# Minibinder mutations against a DUF6894 domain-containing protein

The target is a DUF6894 domain-containing protein from Sphingomonadales.

Target sequence: MADTYPPRSYYFHVRNGQGLIRDEEGQMVSPDKSIRQIAIEGARSVMAADVLEGFLDLSGQIEVDDDRHATILTVRFDEAIVMK

Starting binder: MTWDEQPAALFRDFRRRNPGGPSAELIRARYELVKAYRRFLQEKFGDDDVDVTEAEFEALKAEFDRRQ

The predicted pose of the binder on its target:
Amino acid sequence: MADTYPPRSYYFHVRNGQGLIRDEEGQMVSPDKSIRQIAIEGARSVMAADVLEGFLDLSGQIEVDDDRHATILTVRFDEAIVMK
Amino acid sequence: MTWDEQPAALFRDFRRRNPGGPSAELIRARYELVKAYRRFLQEKFGDDDVDVTEAEFEALKAEFDRRQ
């Protein structure tokens, strides 16, 4: 019985210079998925949306809370990309 | 409804119409939706920090959805 790890809720908040956009609904994430990778890709996606509007705020970050609402991971936007 | 409850309710409707598993796309979708809604409130009231009744929110939501 290899599948004894149920999905858990995680909350992916976005913080930047304009404040905090809270994830009130959360996402159910199975244990075989990387929470960190989801946050990295989320940061890249948010930055891409801002870049299309002519804006980039590298001071932003994704703050991930678990189902007890404790922050377990923070991914800064400048950690999610390579500047060249 | 407080100003932070309004975007949460809008995103719940978005999720209902666009079901899917966990993804970075949901993070971006919420980010874009909240920004668009705050911009809509700013244009309408000169302020994006506006508390409303549930009836007022339903009217705002309907107008916002028409503009999407």

All structures and binding effects here are computed, not measured.

## P to G at position 22, R to E at 28, R to M at 30

In the starting binder, the first parent, loop residue P22 rests on target Q27, M28 and V29. On helix 2, R28 touches target S45 and A49, and R30 forms a salt bridge with target D23. Versus the parent, this mutant is predicted to bind far worse.

No reliable complex emerges. Removing two positive charges and adding a negative one probably suits this acidic surface poorly.

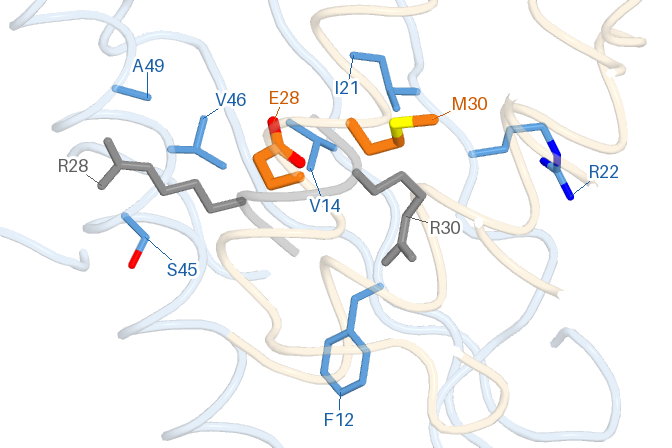
R to M at position 30 and R to E at 28, overlaid on the parent's pose, with old side chains gray, new ones orange and target residues, including I21, S45 and A49, blue. The close-ups each come from a single predicted structure, whose polar contacts are dashed; only those that persist from model to model count as bonds in the text.

## A to E at position 24, E to A at 32

On binder helix 2, A24 touches target E41 and E32 touches target A49. Predicted binding by this mutant trails far behind the parent's.

Its placement is uncertain, but repulsion between the new glutamate and target E41 is a plausible cause.

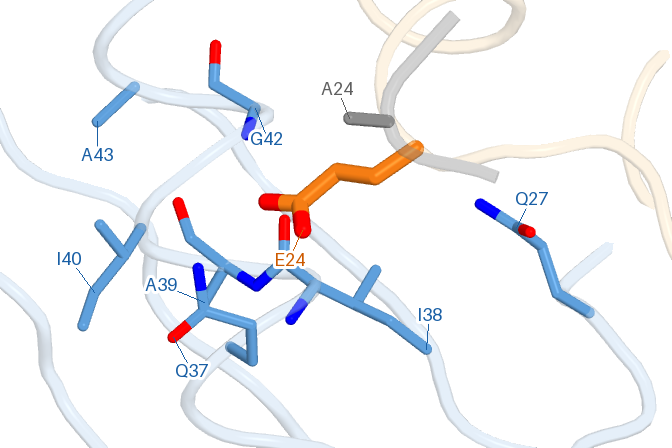
A to E at position 24, overlaid on the parent's pose near target Q27, I38 and G42.

## P to G at position 22, A to S at 24

Binder P22 lies against target Q27, M28 and V29, and binder A24 against target E41. With these mutations, predicted binding stays about where it was.

G22 makes no lasting contact, while S24 still touches target E41. The proline's contacts appear dispensable. The parent is unchanged.

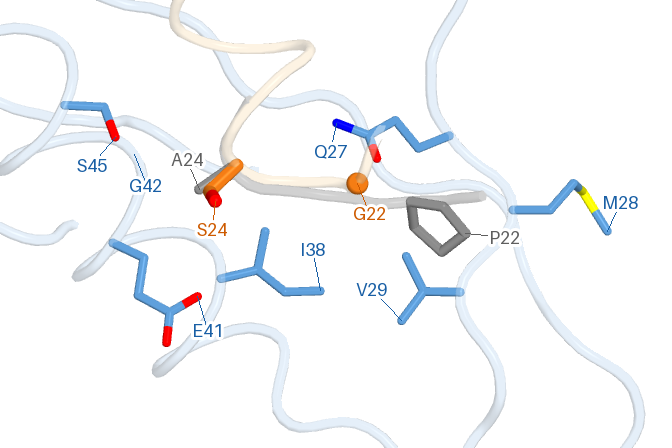
A to S at position 24 and P to G at 22, with target Q27, M28, V29 and E41.

## L to F at position 26, I to V at 27

On binder helix 2, L26 meets target Q27, and I27 sits against target F12 and G42. Versus the parent, the mutant is expected to bind far worse.

It finds no dependable pose. Valine may underfill the hydrophobic patch, or phenylalanine may crowd its neighbors.

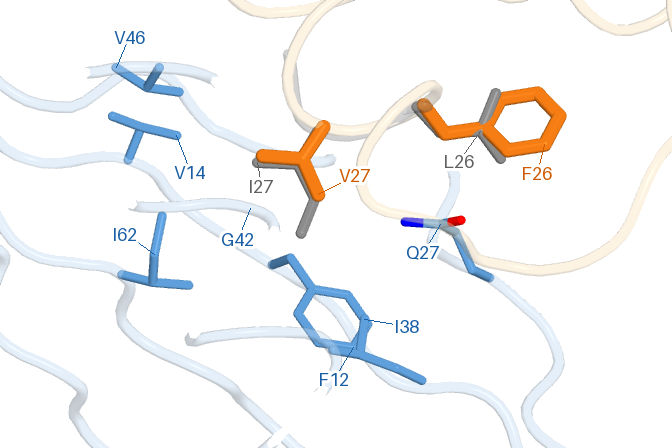
I to V at position 27 and L to F at 26, with target F12, Q27 and G42.

## L to N at position 26, I to Q at 27, R to M at 30

Binder L26 contacts target Q27, I27 covers target F12 and G42, and R30 pairs with target D23. Computed binding falls far short of the parent's.

The complex is poorly defined. Polar amides likely replace the hydrophobic side chains badly, and methionine cannot form a salt bridge.

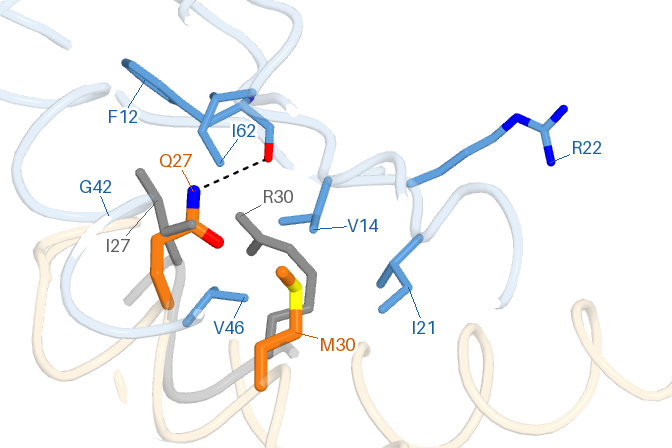
I to Q at position 27 and R to M at 30, with target F12, I21 and G42.

## P to G at position 22, K to L at 35

Binder P22 touches target Q27, M28 and V29, while K35 on helix 2 forms salt bridges with target D50 and E53. With this pair, predicted binding gets better.

G22 has no steady contact, L35 settles against target Q18 and I21, and binder R38 gains a hydrogen bond to the target Q18 backbone. Leucine's packing may outweigh the lost salt bridges, although it is not tested alone. This mutant becomes the parent.

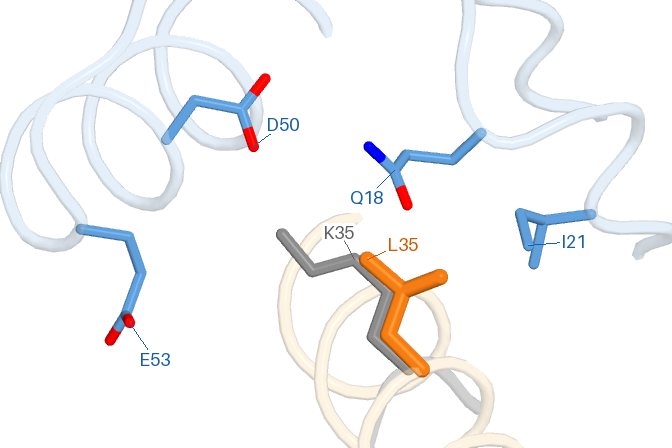
K to L at position 35, with target Q18, I21, D50 and E53.

## F to R at position 11, R to Q at 30

F11 on binder helix 1 grazes target E25, and binder R30 pairs with target D23. Versus the parent, this mutant is modelled to bind far worse.

No convincing pose appears. Neutral glutamine gives up the salt bridge, and an arginine at position 11 apparently cannot compensate.

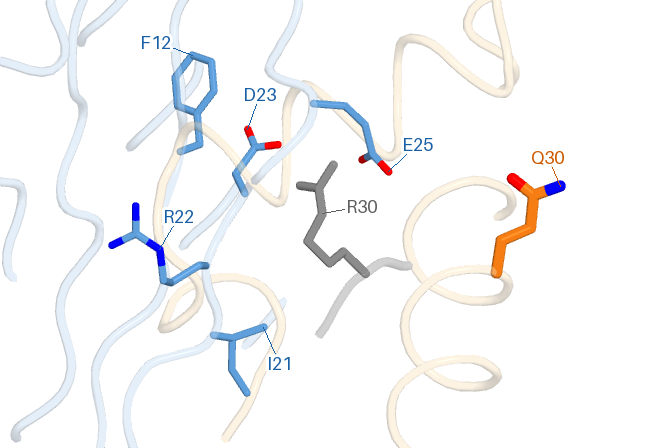
R to Q at position 30, overlaid on the parent's pose near target R22, D23 and E25.

## L to R at position 26, R to E at 28

Binder L26 leans on target Q27, and binder R28 on target S45 and A49. Predicted binding by this mutant trails that of the parent.

R26 still touches target Q27 and hydrogen-bonds to the target G26 backbone, but E28 reaches only target S45. Reduced packing and an added acid may cost more than the new bond returns.

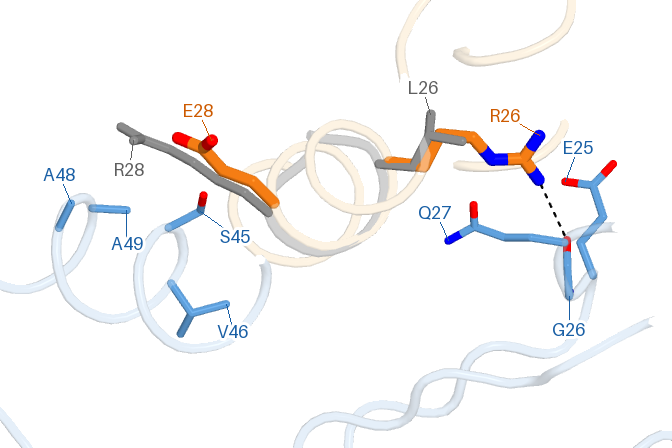
R to E at position 28 and L to R at 26, with target G26, Q27, S45 and A49.

## R to F at position 12, Y to I at 31

R12 on binder helix 1 touches target E25. Y31 on helix 2 nestles among target V14, I21, V46 and D50, hydrogen-bonding to target N16 and D50. Here, predicted binding gets far worse.

The mutant cannot be placed reliably. Isoleucine lacks tyrosine's reach and hydroxyl, which probably matters, though losing a positive charge near target E25 may contribute.

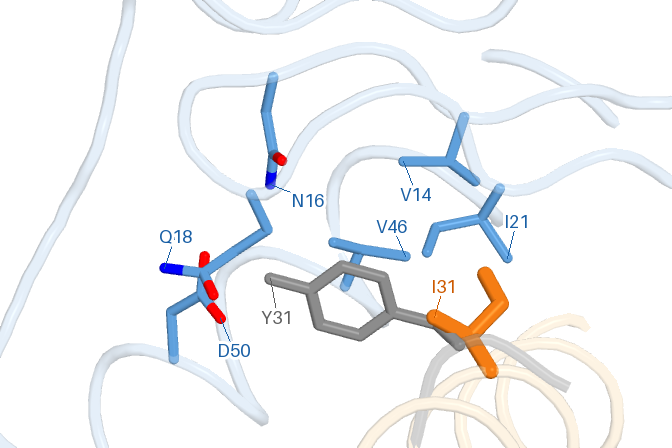
Y to I at position 31, overlaid on the parent's pose near target V14, N16, V46 and D50.

## F to M at position 11, V to T at 34

Binder F11 only brushes target E25, and V34 on helix 2 contacts target I21. Versus the parent, the mutant is predicted to bind better.

M11 now rests against target E25, and T34 keeps the contact with target I21. Flexible methionine may fit more closely, while threonine adds polarity in a valine-like shape. Their effects cannot be separated, and both mutations carry forward.

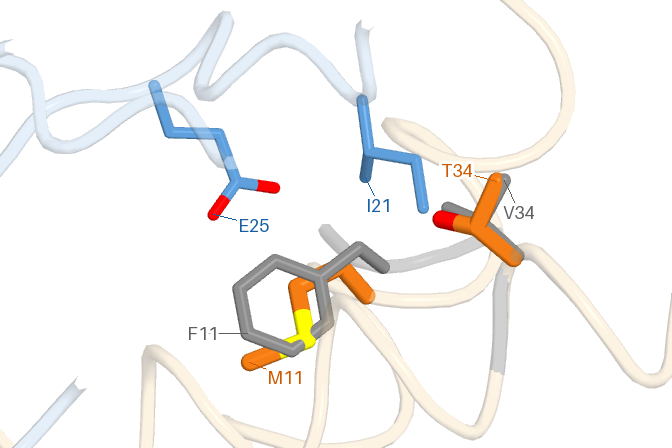
V to T at position 34 and F to M at 11, with target I21 and E25.

## A to S at position 24, R to K at 30

Binder A24 touches target E41, and R30 now forms salt bridges with target D23 and E25. Modelled binding by this mutant lags far behind the parent's.

There is no trustworthy pose. Serine appears tolerated in an earlier mutant, so the likelier cause is lysine, which in this background may not replace arginine's broad, branched charged group.

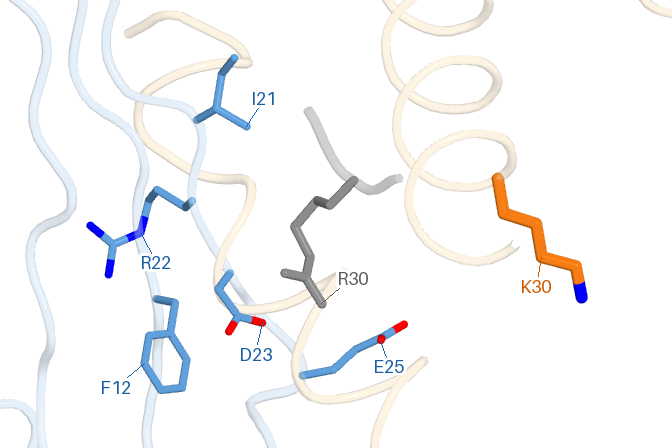
R to K at position 30, overlaid on the parent's pose near target D23 and E25.

## R to Q at position 28, E to A at 32

Binder R28 lies across target S45 and A49, and binder E32 also touches target A49. With these mutations, expected binding gets worse.

Q28 keeps both contacts, but A32 makes no lasting one. Either the missing positive charge or thinner packing around target A49 could be responsible.

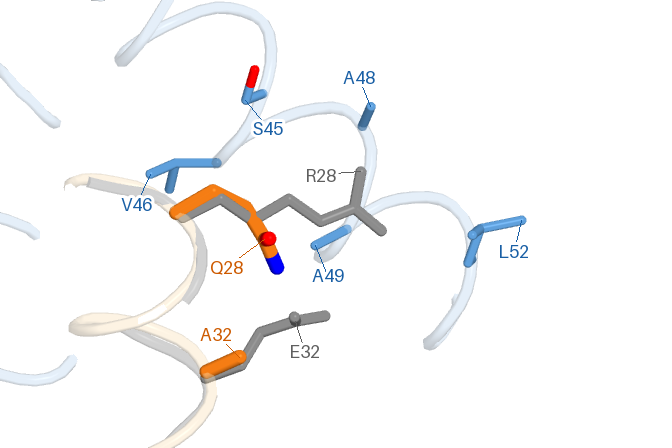
R to Q at position 28 and E to A at 32, with target S45 and A49.

## R to Y at position 28, Y to T at 31

Binder R28 touches target S45 and A49, while Y31 covers target V14, I21 and V46 and hydrogen-bonds to target N16 and D50. Versus the parent, the mutant is computed to bind far worse.

Y28 preserves both contacts, but T31 reaches only target I21 and V46 and loses both hydrogen bonds. Binder I27 gains contact with target I38, E32 leaves target A49 and sits near the like-charged target D50, and R38 loses its bond to target Q18. Removing Y31 seems the main cost.

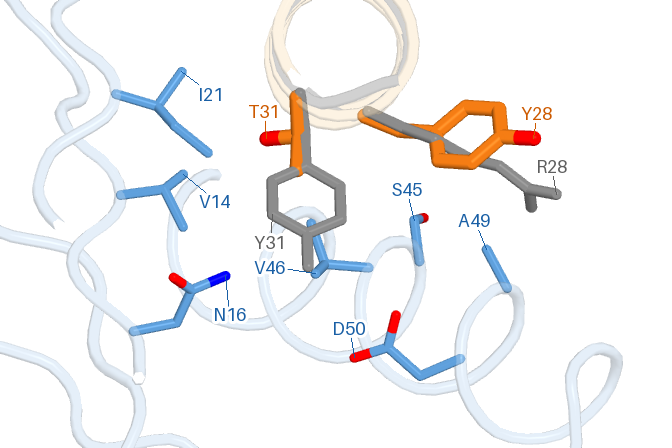
Y to T at position 31 and R to Y at 28, with target N16, I21, A49 and D50.

## M to W at position 11, A to S at 24, R to K at 30

Binder M11 touches target E25, A24 touches target E41, and R30 pairs with target D23 and E25. Predicted binding by this mutant surpasses that of the parent.

W11 and S24 keep those contacts, while K30 switches to a salt bridge with target E24 and a hydrogen bond to the target R22 backbone. Binder R15 gains contact with target E25, and the G22 backbone bonds to target Q27. Binder S23 loses one hydrogen bond to target Q27 and its contact with target I38.

The mutations at 24 and 30 fare far worse without tryptophan, so W11 makes the difference in this combination, perhaps by steadying helix 1 against the target's acidic loop. All three carry forward.

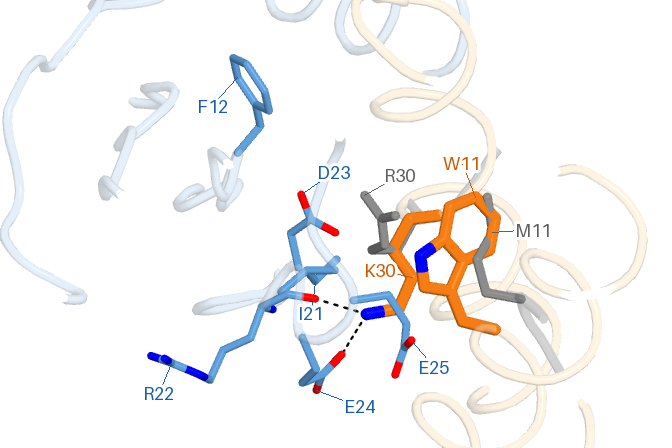
R to K at position 30 and M to W at 11, with target R22, D23, E24 and E25.

## W to R at position 3, A to E at 59

Neither binder W3, in a loop, nor A59, on helix 3, steadily contacts the target. With this pair, predicted binding gets far worse.

The new residues make no steady contact either, yet the pose shifts. Binder W11 and R12 lose their packing against target E25, and R15 loses its bond to the target G26 backbone. Direct contacts do not explain the shift; the binder's own fold may be disturbed.

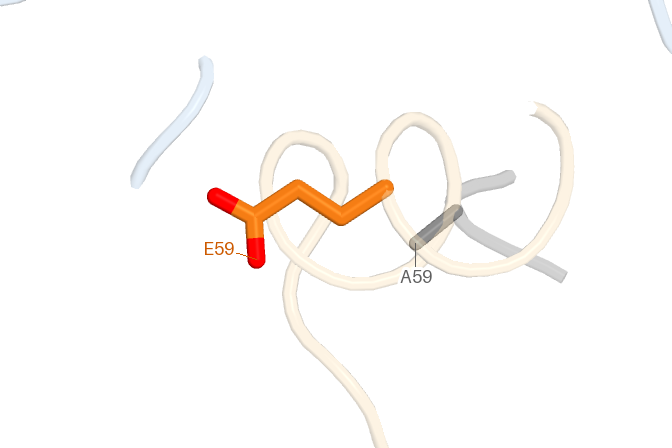
A to E at position 59, with the parent overlaid on the mutant's pose and no target residue nearby.

## W to R at position 3, A to E at 59, R to Q at 67

Like binder W3 and A59, R67 on helix 3 has no lasting target contact. Versus the parent, this mutant is predicted to bind far worse.

No reliable complex forms. Q67 does not rescue the other two mutations, and contacts again offer no explanation.

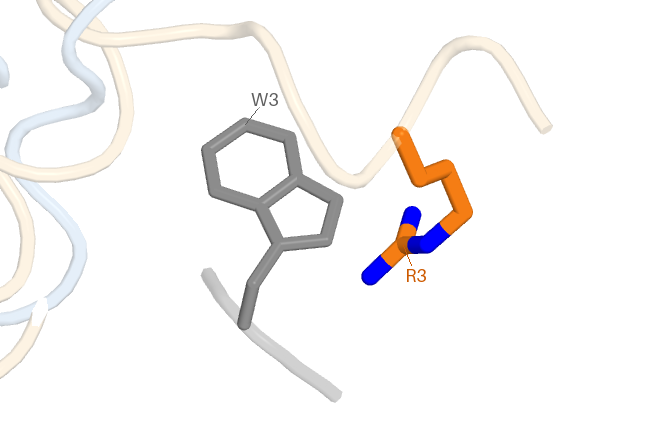
W to R at position 3, overlaid on the parent's pose, with no target residue nearby.

## The resulting binder

The best design carries F to W at position 11 (by way of M), P to G at 22, A to S at 24, R to K at 30, V to T at 34 and K to L at 35. It is predicted to bind far better than the start, with a confidently modelled interface.

Final binder: MTWDEQPAALWRDFRRRNPGGGSSELIRAKYELTLAYRRFLQEKFGDDDVDVTEAEFEALKAEFDRRQ

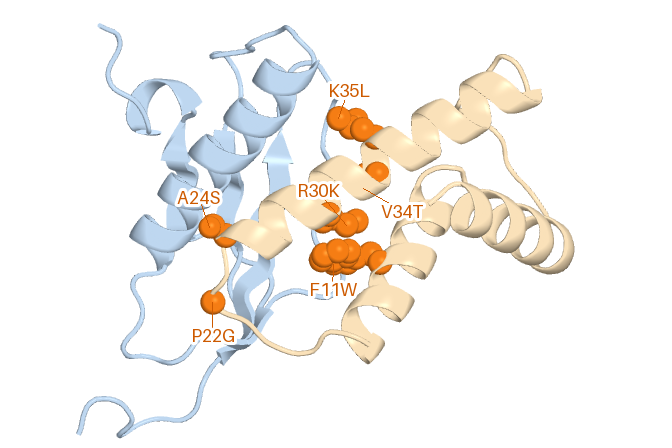
The whole final complex, with the target pale blue, the binder pale orange and side chains that differ from the start as orange spheres.

The predictions favor a binder whose helix 2 carries hydrophobic I27 against target F12 and G42, and Y31 with its ring on target V14, I21 and V46 and hydrogen bonds to target N16 and D50. Around these, they favor leucines at 26 and 35, arginines at 28 and 38, and small side chains at 24 and 34. Facing the target's acidic D23 to E25 loop, they favor R12, R15 and a positive charge at 30, where lysine succeeds only alongside W11.

Because the mutations come in groups, most single-position preferences are inferences. The predictions disfavor acids at binder positions 24 and 28, smaller or polar replacements for I27, losing Y31, and a neutral residue at 30. They also caution against changing W3 and A59 together, even though neither steadily touches the target.